# Single substitutions in a nanobody modelled against a DUF4268 domain protein

The nanobody covered a mostly β-strand surface, with its adjoining loops and the edge of a helix, on a DUF4268 domain-containing protein from unclassified Chloroflexota. This surface mixed exposed tryptophans with acidic and basic side chains. All structures and binding effects described here were computed, and only experiments could confirm them.

Target sequence: MRADFHGVFRAIPPLMRAELPVDLRTFNWSATSWMAKAWYGNRALHYEIWVRHAAKVVELGLHFEADALTNARLYGAFRSRAADVRRALGDDAQIEQWDKGWTRVWQAFPLREIDDAYATLIQTRFVDYVRVLEPILRDELPKDVDWQLAKAKPLRRAAKVTSSRGSRSG

Starting nanobody sequence: QVQLVESGGGLVQPGGRLRLSCAASGFTYPIKFMQWYRQSPGTERELVAAISSPRGETDYGDSVKGRFTISRDNAKTTVYLEMNSLKPEDTATYYCSADTSAGDYWGRGTQVTVSS

In silico complex, binder last:
């Protein structure tokens, strides 16, 4: 049976916990059939995988989708560190302004049938982005940006298996 | 208060047509995507269609491409799904979803049943 992107995304949180430094192992996670997100102190400043079927690409990156001033300051900060980013992530990682004041550090992969090698490529690349970019993000974070890290929950009730899908209704 | 309210579901014959609506209100953060998902009992939710804001780019699931069309009104407060050439396998609960920087929001869903 061939893997789908549900399986690709589901394997990322365990990989992050196994491969990242201890201080990056507590994170927020949300995934759908075509998009996965991880974030630490601010959901607007998040790591994303976006499967774009029409464009036939998979996009992966750190997104700055906060207010325009925050996005611009982080864009400028990451651009000033472009040599370090390129050294750590290679030339495929690009720092850009994209839509309506949003900015990002990202790359694209051709959309392919999923085999083990392709799944591993996407998964390990996502972890690499977090490992390299999260320390830079925290170093460059403006003091006026809301930043509230998630804490590990104490076990006070029976452990509960959580769904991989985020869901809310207002 | 954020709300997403779907409407327009119902019972329809194979080959028929329906138009779903999703009225969005109370959002204080920009919406990155408005989306339609569907789910049959015992299955995972699957993407049906998405429309990006502000560029209006659209994307569709393979099983509905060419038959379904997603659109928004001029005020960008209502998203539609026009469903043509409906098949029994389109039977599902259809959910409206909004992807924002503050979180993902979901409506309660509207039932579409395609049967002879």
């Amino acid at each position: 049976m061939r893997a789908d992107f549900h399986g690709v995304f589901r394997a990322i949180p365990p990989l992050m916990r196994a491969e990242l430094p201890v201080d990056l192992r507590t994170f927020n996670w949300s995934a759908t059939s075509w998009m996965a997100k991880a974030w630490y102190g601010n959901r607007a400043l998040h790591y994303e995988i976006w499967v774009r079927h029409a464009a036939k690409v998979v996009e992966l990156g750190l997104h700055f989708e906060a207010d325009a001033l925050t996005n611009a300051r982080l864009y400028g900060a990451f651009r000033s560190r472009a040599a370090d980013v390129r050294r750590a992530l290679g030339d495929d990682a690009q720092i850009e302004q994209w839509d309506k004041g949003w900015t990002r550090v990202w790359q694209a992969f051709p959309l392919r049938e999923i085999d083990d090698a392709y799944a591993t490529l996407i998964q390990t690349r996502f972890v690499d982005y977090v490992r390299v970019l999260e320390p830079i993000l925290r170093d460059e974070l403006p003091k006026d940006v809301d930043w509230q890290l998630a804490k590990a929950k104490p076990l006070r009730r029976a452990a509960k298996v959580t769904s991989s899908r985020g869901s809310r209704s207002g | 208060q954020v709300q997403l309210v779907e409407s327009g579901g119902g019972l329809v014959q194979p080959g028929g047509r329906l138009r779903l609506s999703c009225a969005a209100s109370g959002f204080t953060y920009p919406i990155k995507f408005m989306q339609w998902y569907r789910q049959s009992p015992g299955t995972e939710r699957e993407l049906v269609a998405a429309i990006s804001s502000p560029r209006g780019e659209t994307d569709y699931g393979d099983s509905v491409k060419g038959r379904f069309t997603i659109s928004r009104d001029n005020a960008k407060t209502t998203v539609y799904l026009e469903m043509n050439s409906l098949k029994p396998e389109d039977t599902a609960t259809y959910y409206c979803s909004a992807d924002t920087s503050a979180g993902d929001y979901w409506g309660r869903g509207t039932q579409v049943t395609v049967s002879s």

Residues were numbered sequentially along each chain, without an antibody numbering scheme. In the starting model, the binder's CDR1 met the target's Glu48, Glu65 and nearby aromatic residues. CDR2 lay against the target segments around Arg52 and Asp99, while CDR3 formed salt bridges with target Lys37 and Arg43. Framework residues contacted the target's Trp34 loop and the helix bearing His6 and Arg10. Each round made one substitution in the running best, initially the starting design, and was compared with it.

## 1. Lys32Arg

Lys32Arg in CDR1 was predicted to strengthen binding. Arginine kept the lysine's salt bridges to target Glu48 and Glu65 and still lay against Trp98 and Trp102. Its flat guanidinium group can share hydrogen bonds among carboxylates and stack on aromatic rings, which may have suited this acidic, tryptophan-lined site. Binder Pro30 also gained contact with target Trp102. The variant became the running best.

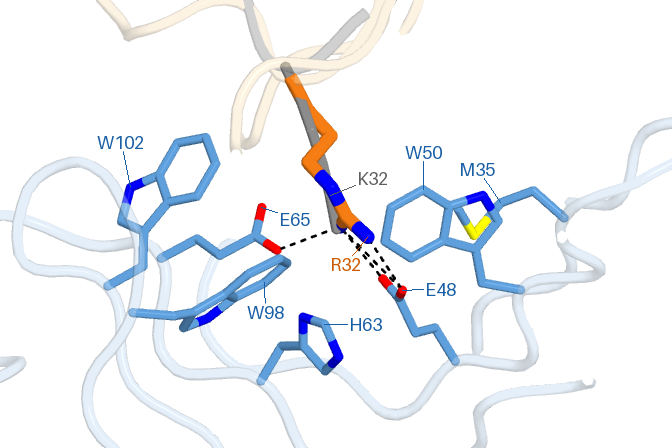
Lys32Arg near target Glu48, Glu65, Trp98 and Trp102, with the old side chain in gray, the new one in orange and target residues in blue. Only one of the repeated predictions is pictured each time, with dashes for its possible hydrogen bonds; only those that persist from model to model count as bonds in the text.

## 2. Arg32Leu

With Arg32Leu, predicted affinity decreased sharply. The model could not place the variant reliably, so no new contacts could be assigned. Leucine cannot form salt bridges with target Glu48 and Glu65, and the result suggested that a hydrophobic side chain was insufficient here despite the neighbouring tryptophans. Arg32 was retained.

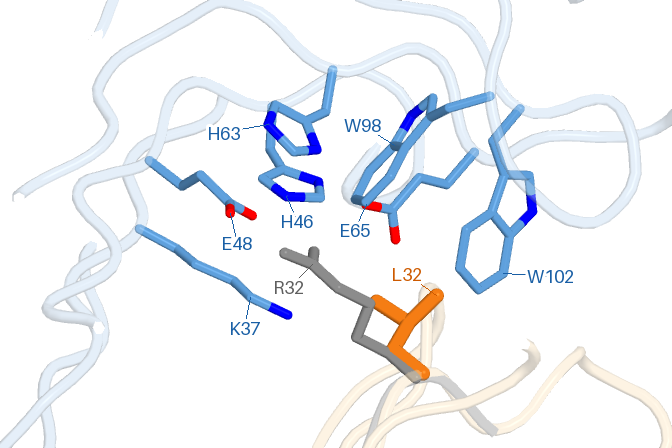
Arg32Leu laid onto the earlier pose, near target Glu48, Glu65, Trp98 and Trp102.

## 3. Pro54Arg

Pro54Arg in CDR2 was expected to give a stronger binder. Proline had rested against target Trp98 and Asp99. Arginine instead hydrogen-bonded to the backbone of target Asp99 and Lys100 and lay against Trp102, a plausible benefit of a long side chain tipped with hydrogen-bond donors. The pose also shifted, and binder Tyr37 and Glu44 gained hydrogen bonds to target Thr32 and His6, respectively, although some packing was lost elsewhere. Arg54 joined Arg32 in the running best.

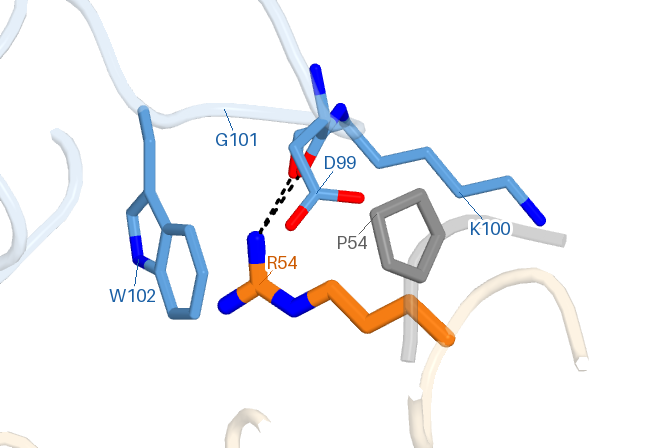
Pro54Arg beside target Asp99, Lys100, Gly101 and Trp102, with the old binder laid onto the new pose.

## 4. Arg54Val

Arg54Val was predicted to weaken binding. Valine contacted target Trp98, Asp99 and Trp102, but its side chain could not reproduce arginine's hydrogen bonds to the loop backbone. The pose moved, and binder Gln35 lost its hydrogen bond to target Trp34. Nonpolar contact apparently did not repay these losses, and Arg54 stayed.

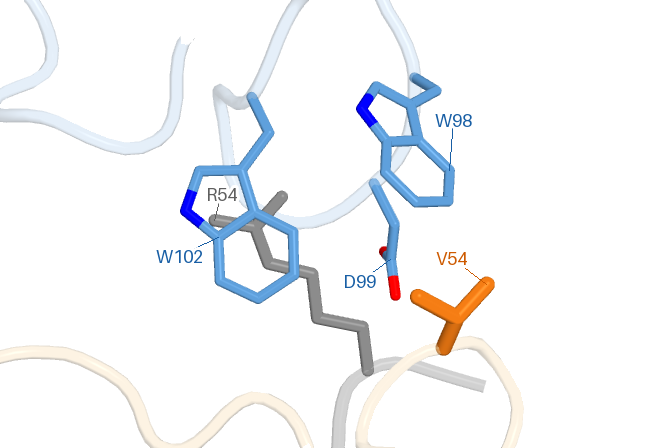
Arg54Val near target Trp98, Asp99 and Trp102, with the old binder laid onto the new pose.

## 5. Asp59Ser

Asp59Ser in CDR2 made the design much less likely to bind, by the model. Aspartate had hydrogen-bonded to the backbone of target His53 and Ala54, whereas serine only rested against Trp34. In the altered pose, binder Tyr37 also lost its hydrogen bonds to target Thr32 and Trp34. A carboxylate is well suited to accepting bonds from backbone amides, and this anchor may have helped to position the neighbouring framework. Asp59 was kept.

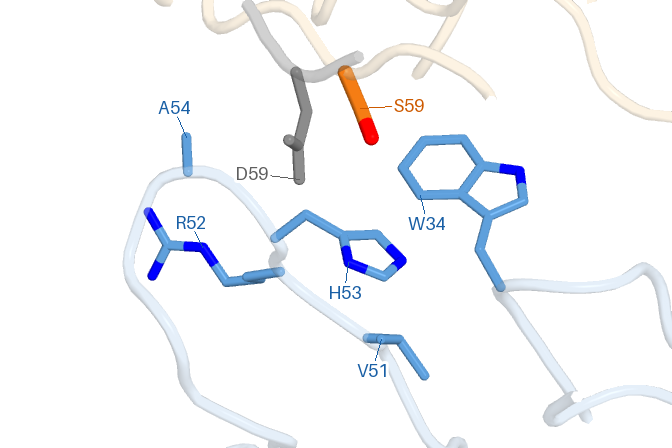
Asp59Ser with target Trp34, Arg52, His53 and Ala54.

## 6. Ser101Leu

Ser101Leu in CDR3 was expected to hurt binding. Leucine kept serine's contact with target Ala44 and extended to Glu65. Placing a hydrophobic group beside a carboxylate that paired with binder Arg32 may have been unfavourable, although the contacts did not establish a cause. The running best was unchanged.

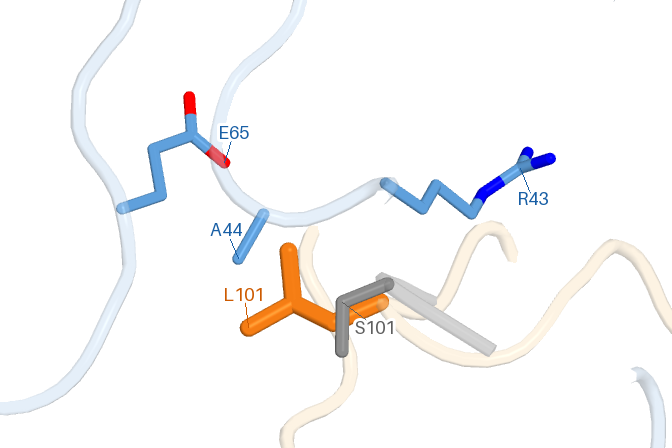
Ser101Leu near target Arg43, Ala44 and Glu65, with the old binder laid onto the new pose.

## 7. Gly103Ala

Predicted affinity increased with Gly103Ala in CDR3. Both glycine and alanine made only marginal contact with target Arg43. Elsewhere, target Trp34 gained packing from binder Asp59 and lost it from binder Gln35. These contacts did not explain the gain, though alanine may have restricted the flexibility of the loop. Ala103 was carried forward with Arg32 and Arg54.

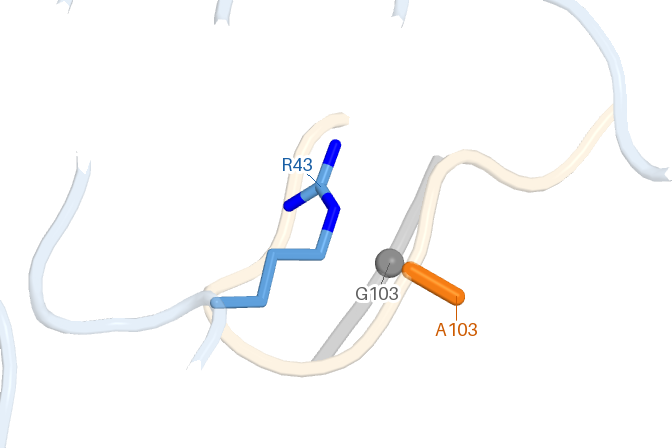
Gly103Ala beside target Arg43.

## 8. Arg54Thr

The Arg54Thr variant was expected to be a much weaker binder. Threonine hydrogen-bonded to target Asp99 and touched Lys100 and Trp102, but arginine's bonds to the loop backbone were gone. Binder Arg45 and Leu47 also lost their backbone hydrogen bonds to target His6 and Ser33, respectively. A short polar side chain thus seemed unable to stand in for arginine, which was retained.

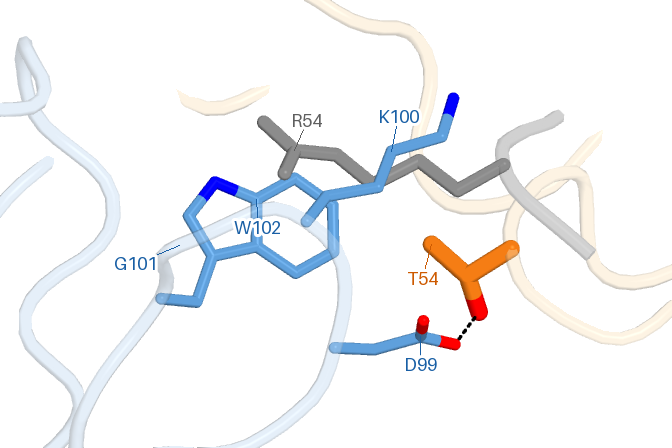
Arg54Thr with target Asp99, Lys100, Gly101 and Trp102.

## 9. Arg32Lys

Arg32Lys, which restored the starting CDR1 residue, was predicted to weaken binding greatly. Lysine still formed salt bridges with target Glu48 and Glu65, kept the contact with Trp102 and added one with Trp98. Arginine was preferred even though it sat close to the like charge of target Lys37. The contacts did not account for so large an effect, but its direction agreed with round 1 and suggested that guanidinium geometry mattered beyond charge. Arg32 stayed.

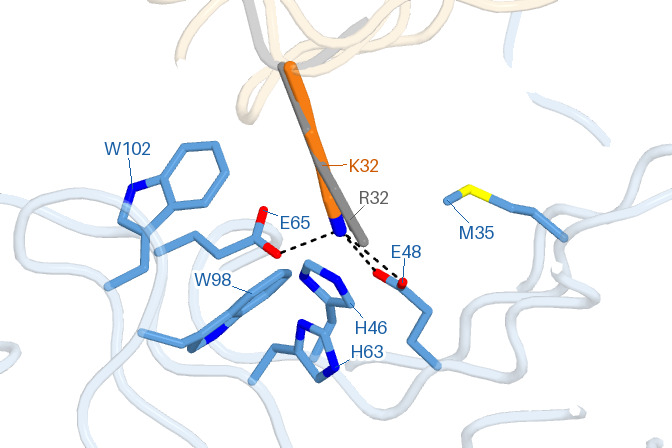
Arg32Lys among target Glu48, His63, Glu65, Trp98 and Trp102.

## 10. Ser101Leu

Ser101Leu, now tested alongside Ala103, decreased predicted affinity. Leucine left target Ala44 and lay against Glu65 and Trp102. The pose changed, and binder Thr28, Tyr29 and Pro30 made new contacts with target Ala152, Leu149 and Lys151, respectively. This added surface brought no net benefit. As in round 6, leucine sat beside target Glu65, consistent with a poor match to a charged site. Ser101 was kept.

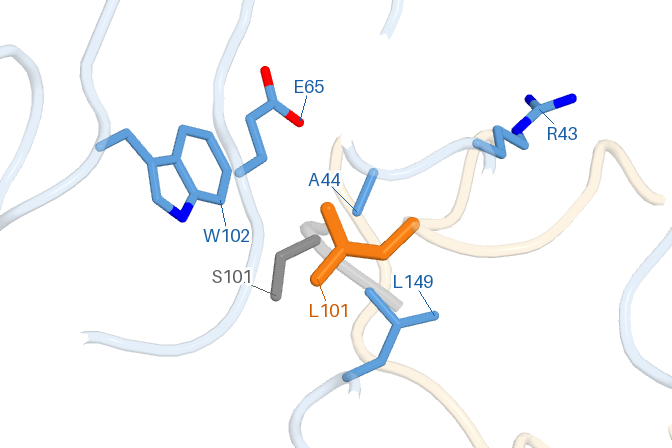
Ser101Leu with target Arg43, Ala44, Glu65, Trp102 and Leu149.

## 11. Thr100Glu

Thr100Glu in CDR3 left the design less likely to bind, by the model. Both residues hydrogen-bonded to target Arg43 through their own backbone, and glutamate formed no salt bridge. Small changes elsewhere gave no clear explanation. An unpaired charge close to binder Asp99 and Asp104 may have carried a cost. The substitution was not adopted.

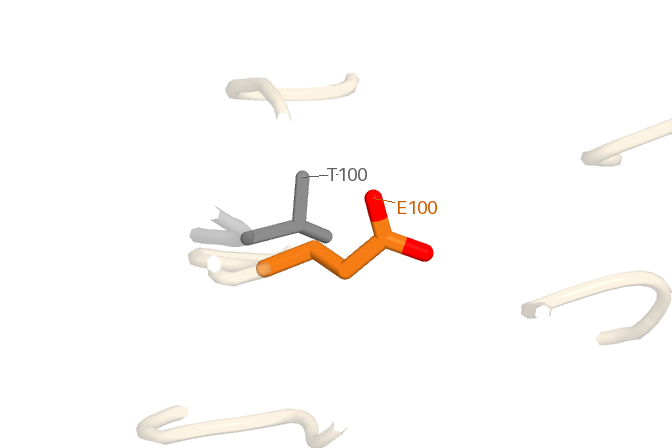
Thr100Glu, with no target residue close enough to be drawn.

## 12. Arg54Phe

Arg54Phe was expected to hurt binding. The phenyl ring lay against target Trp50, Arg52, Trp98 and Asp99 in a shifted pose, but could not hydrogen-bond to the loop backbone. The framework hydrogen bonds gained in round 3, from binder Tyr37 to target Thr32 and binder Glu44 to target His6, also disappeared. As with valine, packing seemed a poor exchange for these polar contacts, and Arg54 remained.

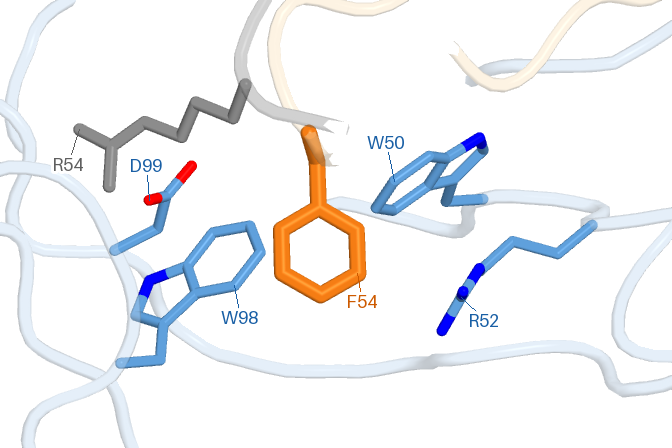
Arg54Phe near target Trp50, Arg52, Trp98 and Asp99, with the old binder laid onto the new pose.

## 13. Arg55Gln

A large decrease in predicted affinity followed Arg55Gln in CDR2. Arginine had only grazed target Asp99, and glutamine made no persistent target contact. Binder Arg54 gained a salt bridge to target Asp99, while binder Glu44 and Arg45 lost their hydrogen bonds to target His6. The local contacts did not explain the size of the effect, which may have reflected longer-range electrostatics or a change in how the binder sat. Arg55 was retained.

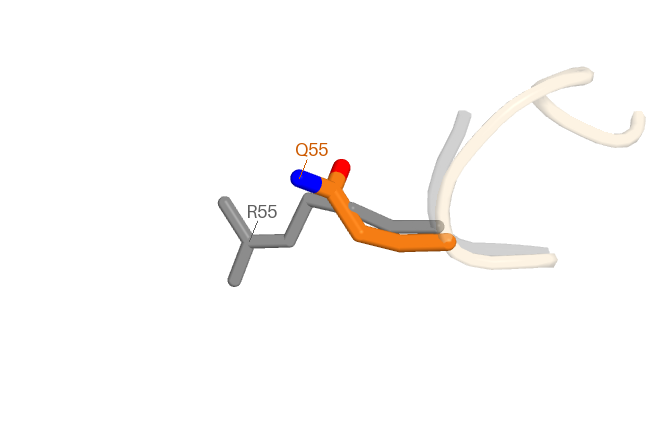
Arg55Gln, with the old binder laid onto the new pose and no target residue close enough to be drawn.

## 14. Phe33Gly

Phe33Gly in CDR1 was predicted to weaken binding severely. Phenylalanine had filled a hydrophobic patch formed by target Trp34, Met35 and Trp50, and the glycine variant yielded no dependable binding pose. Removing the side chain probably left this patch uncovered and may also have loosened CDR1. The running best kept Phe33.

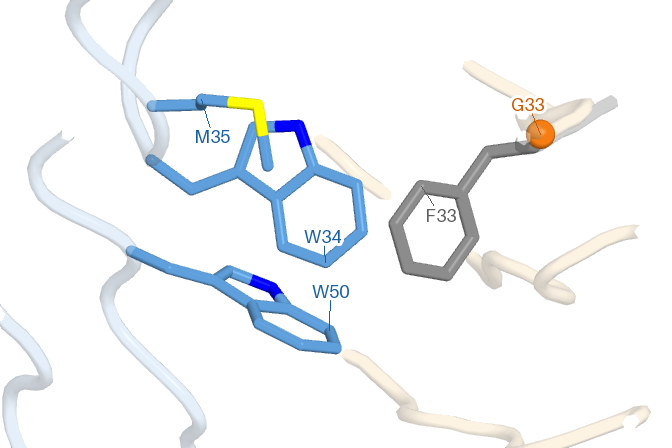
Phe33Gly with target Trp34, Met35 and Trp50.

## 15. Arg54His

Arg54His was expected to produce a far weaker binder. Histidine hydrogen-bonded to target Asp99, but lacked arginine's bonds to the loop backbone and its contact with Trp102. Binder Tyr37 also lost its hydrogen bond to target Trp34. Like threonine, histidine offered polarity without, apparently, the reach and geometry that suited this loop. Arg54 stayed.

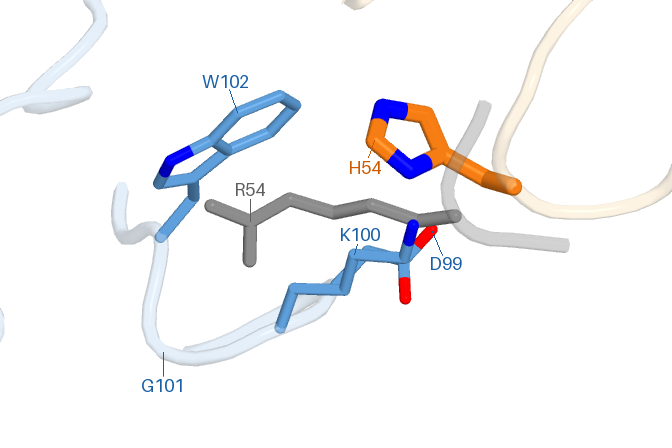
Arg54His beside target Asp99, Lys100, Gly101 and Trp102.

## 16. Phe33Met

Phe33Met left predicted affinity essentially unchanged. Methionine covered the same target residues as phenylalanine: Trp34, Met35 and Trp50. Taken with the glycine result, this suggested that the patch needed hydrophobic bulk but not necessarily an aromatic ring. With no predicted advantage, methionine was not carried forward.

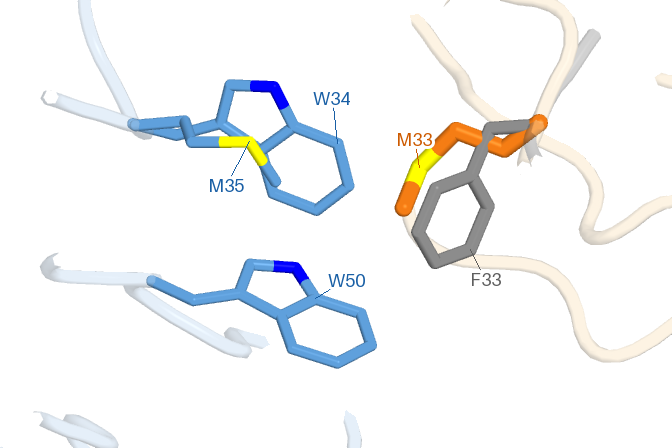
Phe33Met against target Trp34, Met35 and Trp50.

## 17. Arg32Leu

Arg32Leu, now tested with Arg54 and Ala103 present, made binding far less likely, by the model. As in round 2, no reliable pose emerged once the salt bridges to target Glu48 and Glu65 were impossible. The intervening substitutions apparently had not reduced the dependence on this position, and Arg32 was kept.

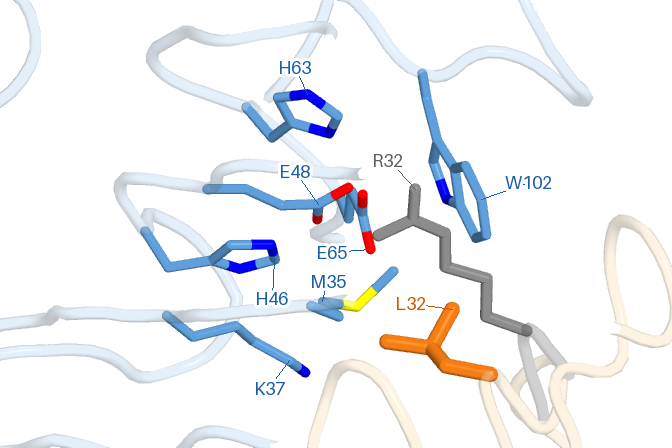
Arg32Leu near target Lys37, Glu48, Glu65 and Trp102.

## 18. Asp99Phe

Asp99Phe in the binder's CDR3 was predicted to weaken binding greatly. Aspartate had formed salt bridges with target Lys37 and Arg43, and the model found no trustworthy placement for the variant. A bulky, uncharged ring would leave these basic residues without that partner and could crowd the site. The running best was unchanged.

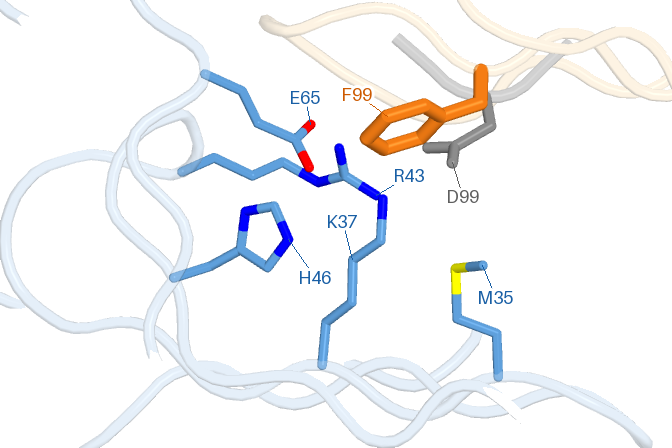
Asp99Phe laid onto the earlier pose, near target Met35, Lys37, Arg43, His46 and Glu65.

## Final design and the preferences of the target

The best design overall carried Lys32Arg/Pro54Arg/Gly103Ala. It was predicted to bind much more strongly than the starting nanobody, and its interface was modelled with confidence.

Final nanobody sequence: QVQLVESGGGLVQPGGRLRLSCAASGFTYPIRFMQWYRQSPGTERELVAAISSRRGETDYGDSVKGRFTISRDNAKTTVYLEMNSLKPEDTATYYCSADTSAADYWGRGTQVTVSS

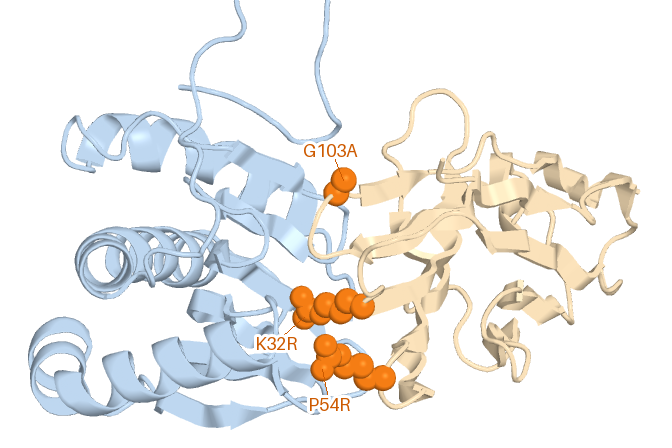
The final complex, with the target in pale blue, the binder in pale orange and the side chains changed by Lys32Arg/Pro54Arg/Gly103Ala as orange spheres.

The predictions favoured a hydrophobic contact surrounded by well-matched polar groups. Binder position 33 needed a large nonpolar side chain, phenylalanine or methionine, against target Trp34, Met35 and Trp50. Arginine was preferred at binder position 32, where it paired with target Glu48 and Glu65, and at position 54, where it reached the backbone of target Asp99 and Lys100. Aspartate was favoured at binder position 59 for the backbone of target His53 and Ala54, and at position 99 for target Lys37 and Arg43. Binder Arg55 and Ala103 were also preferred, for reasons their direct contacts did not reveal.

Framework positions were not varied, but several variants with lower predicted affinity lost hydrogen bonds from binder Tyr37, Glu44 or Arg45 to the target's Trp34 loop or His6, so these contacts appeared worth preserving. The predictions argued against replacing the charged anchors with hydrophobic or shorter side chains, treating lysine as equivalent to arginine at binder position 32, removing the bulk at 33, or introducing glutamate at 100 or leucine at 101.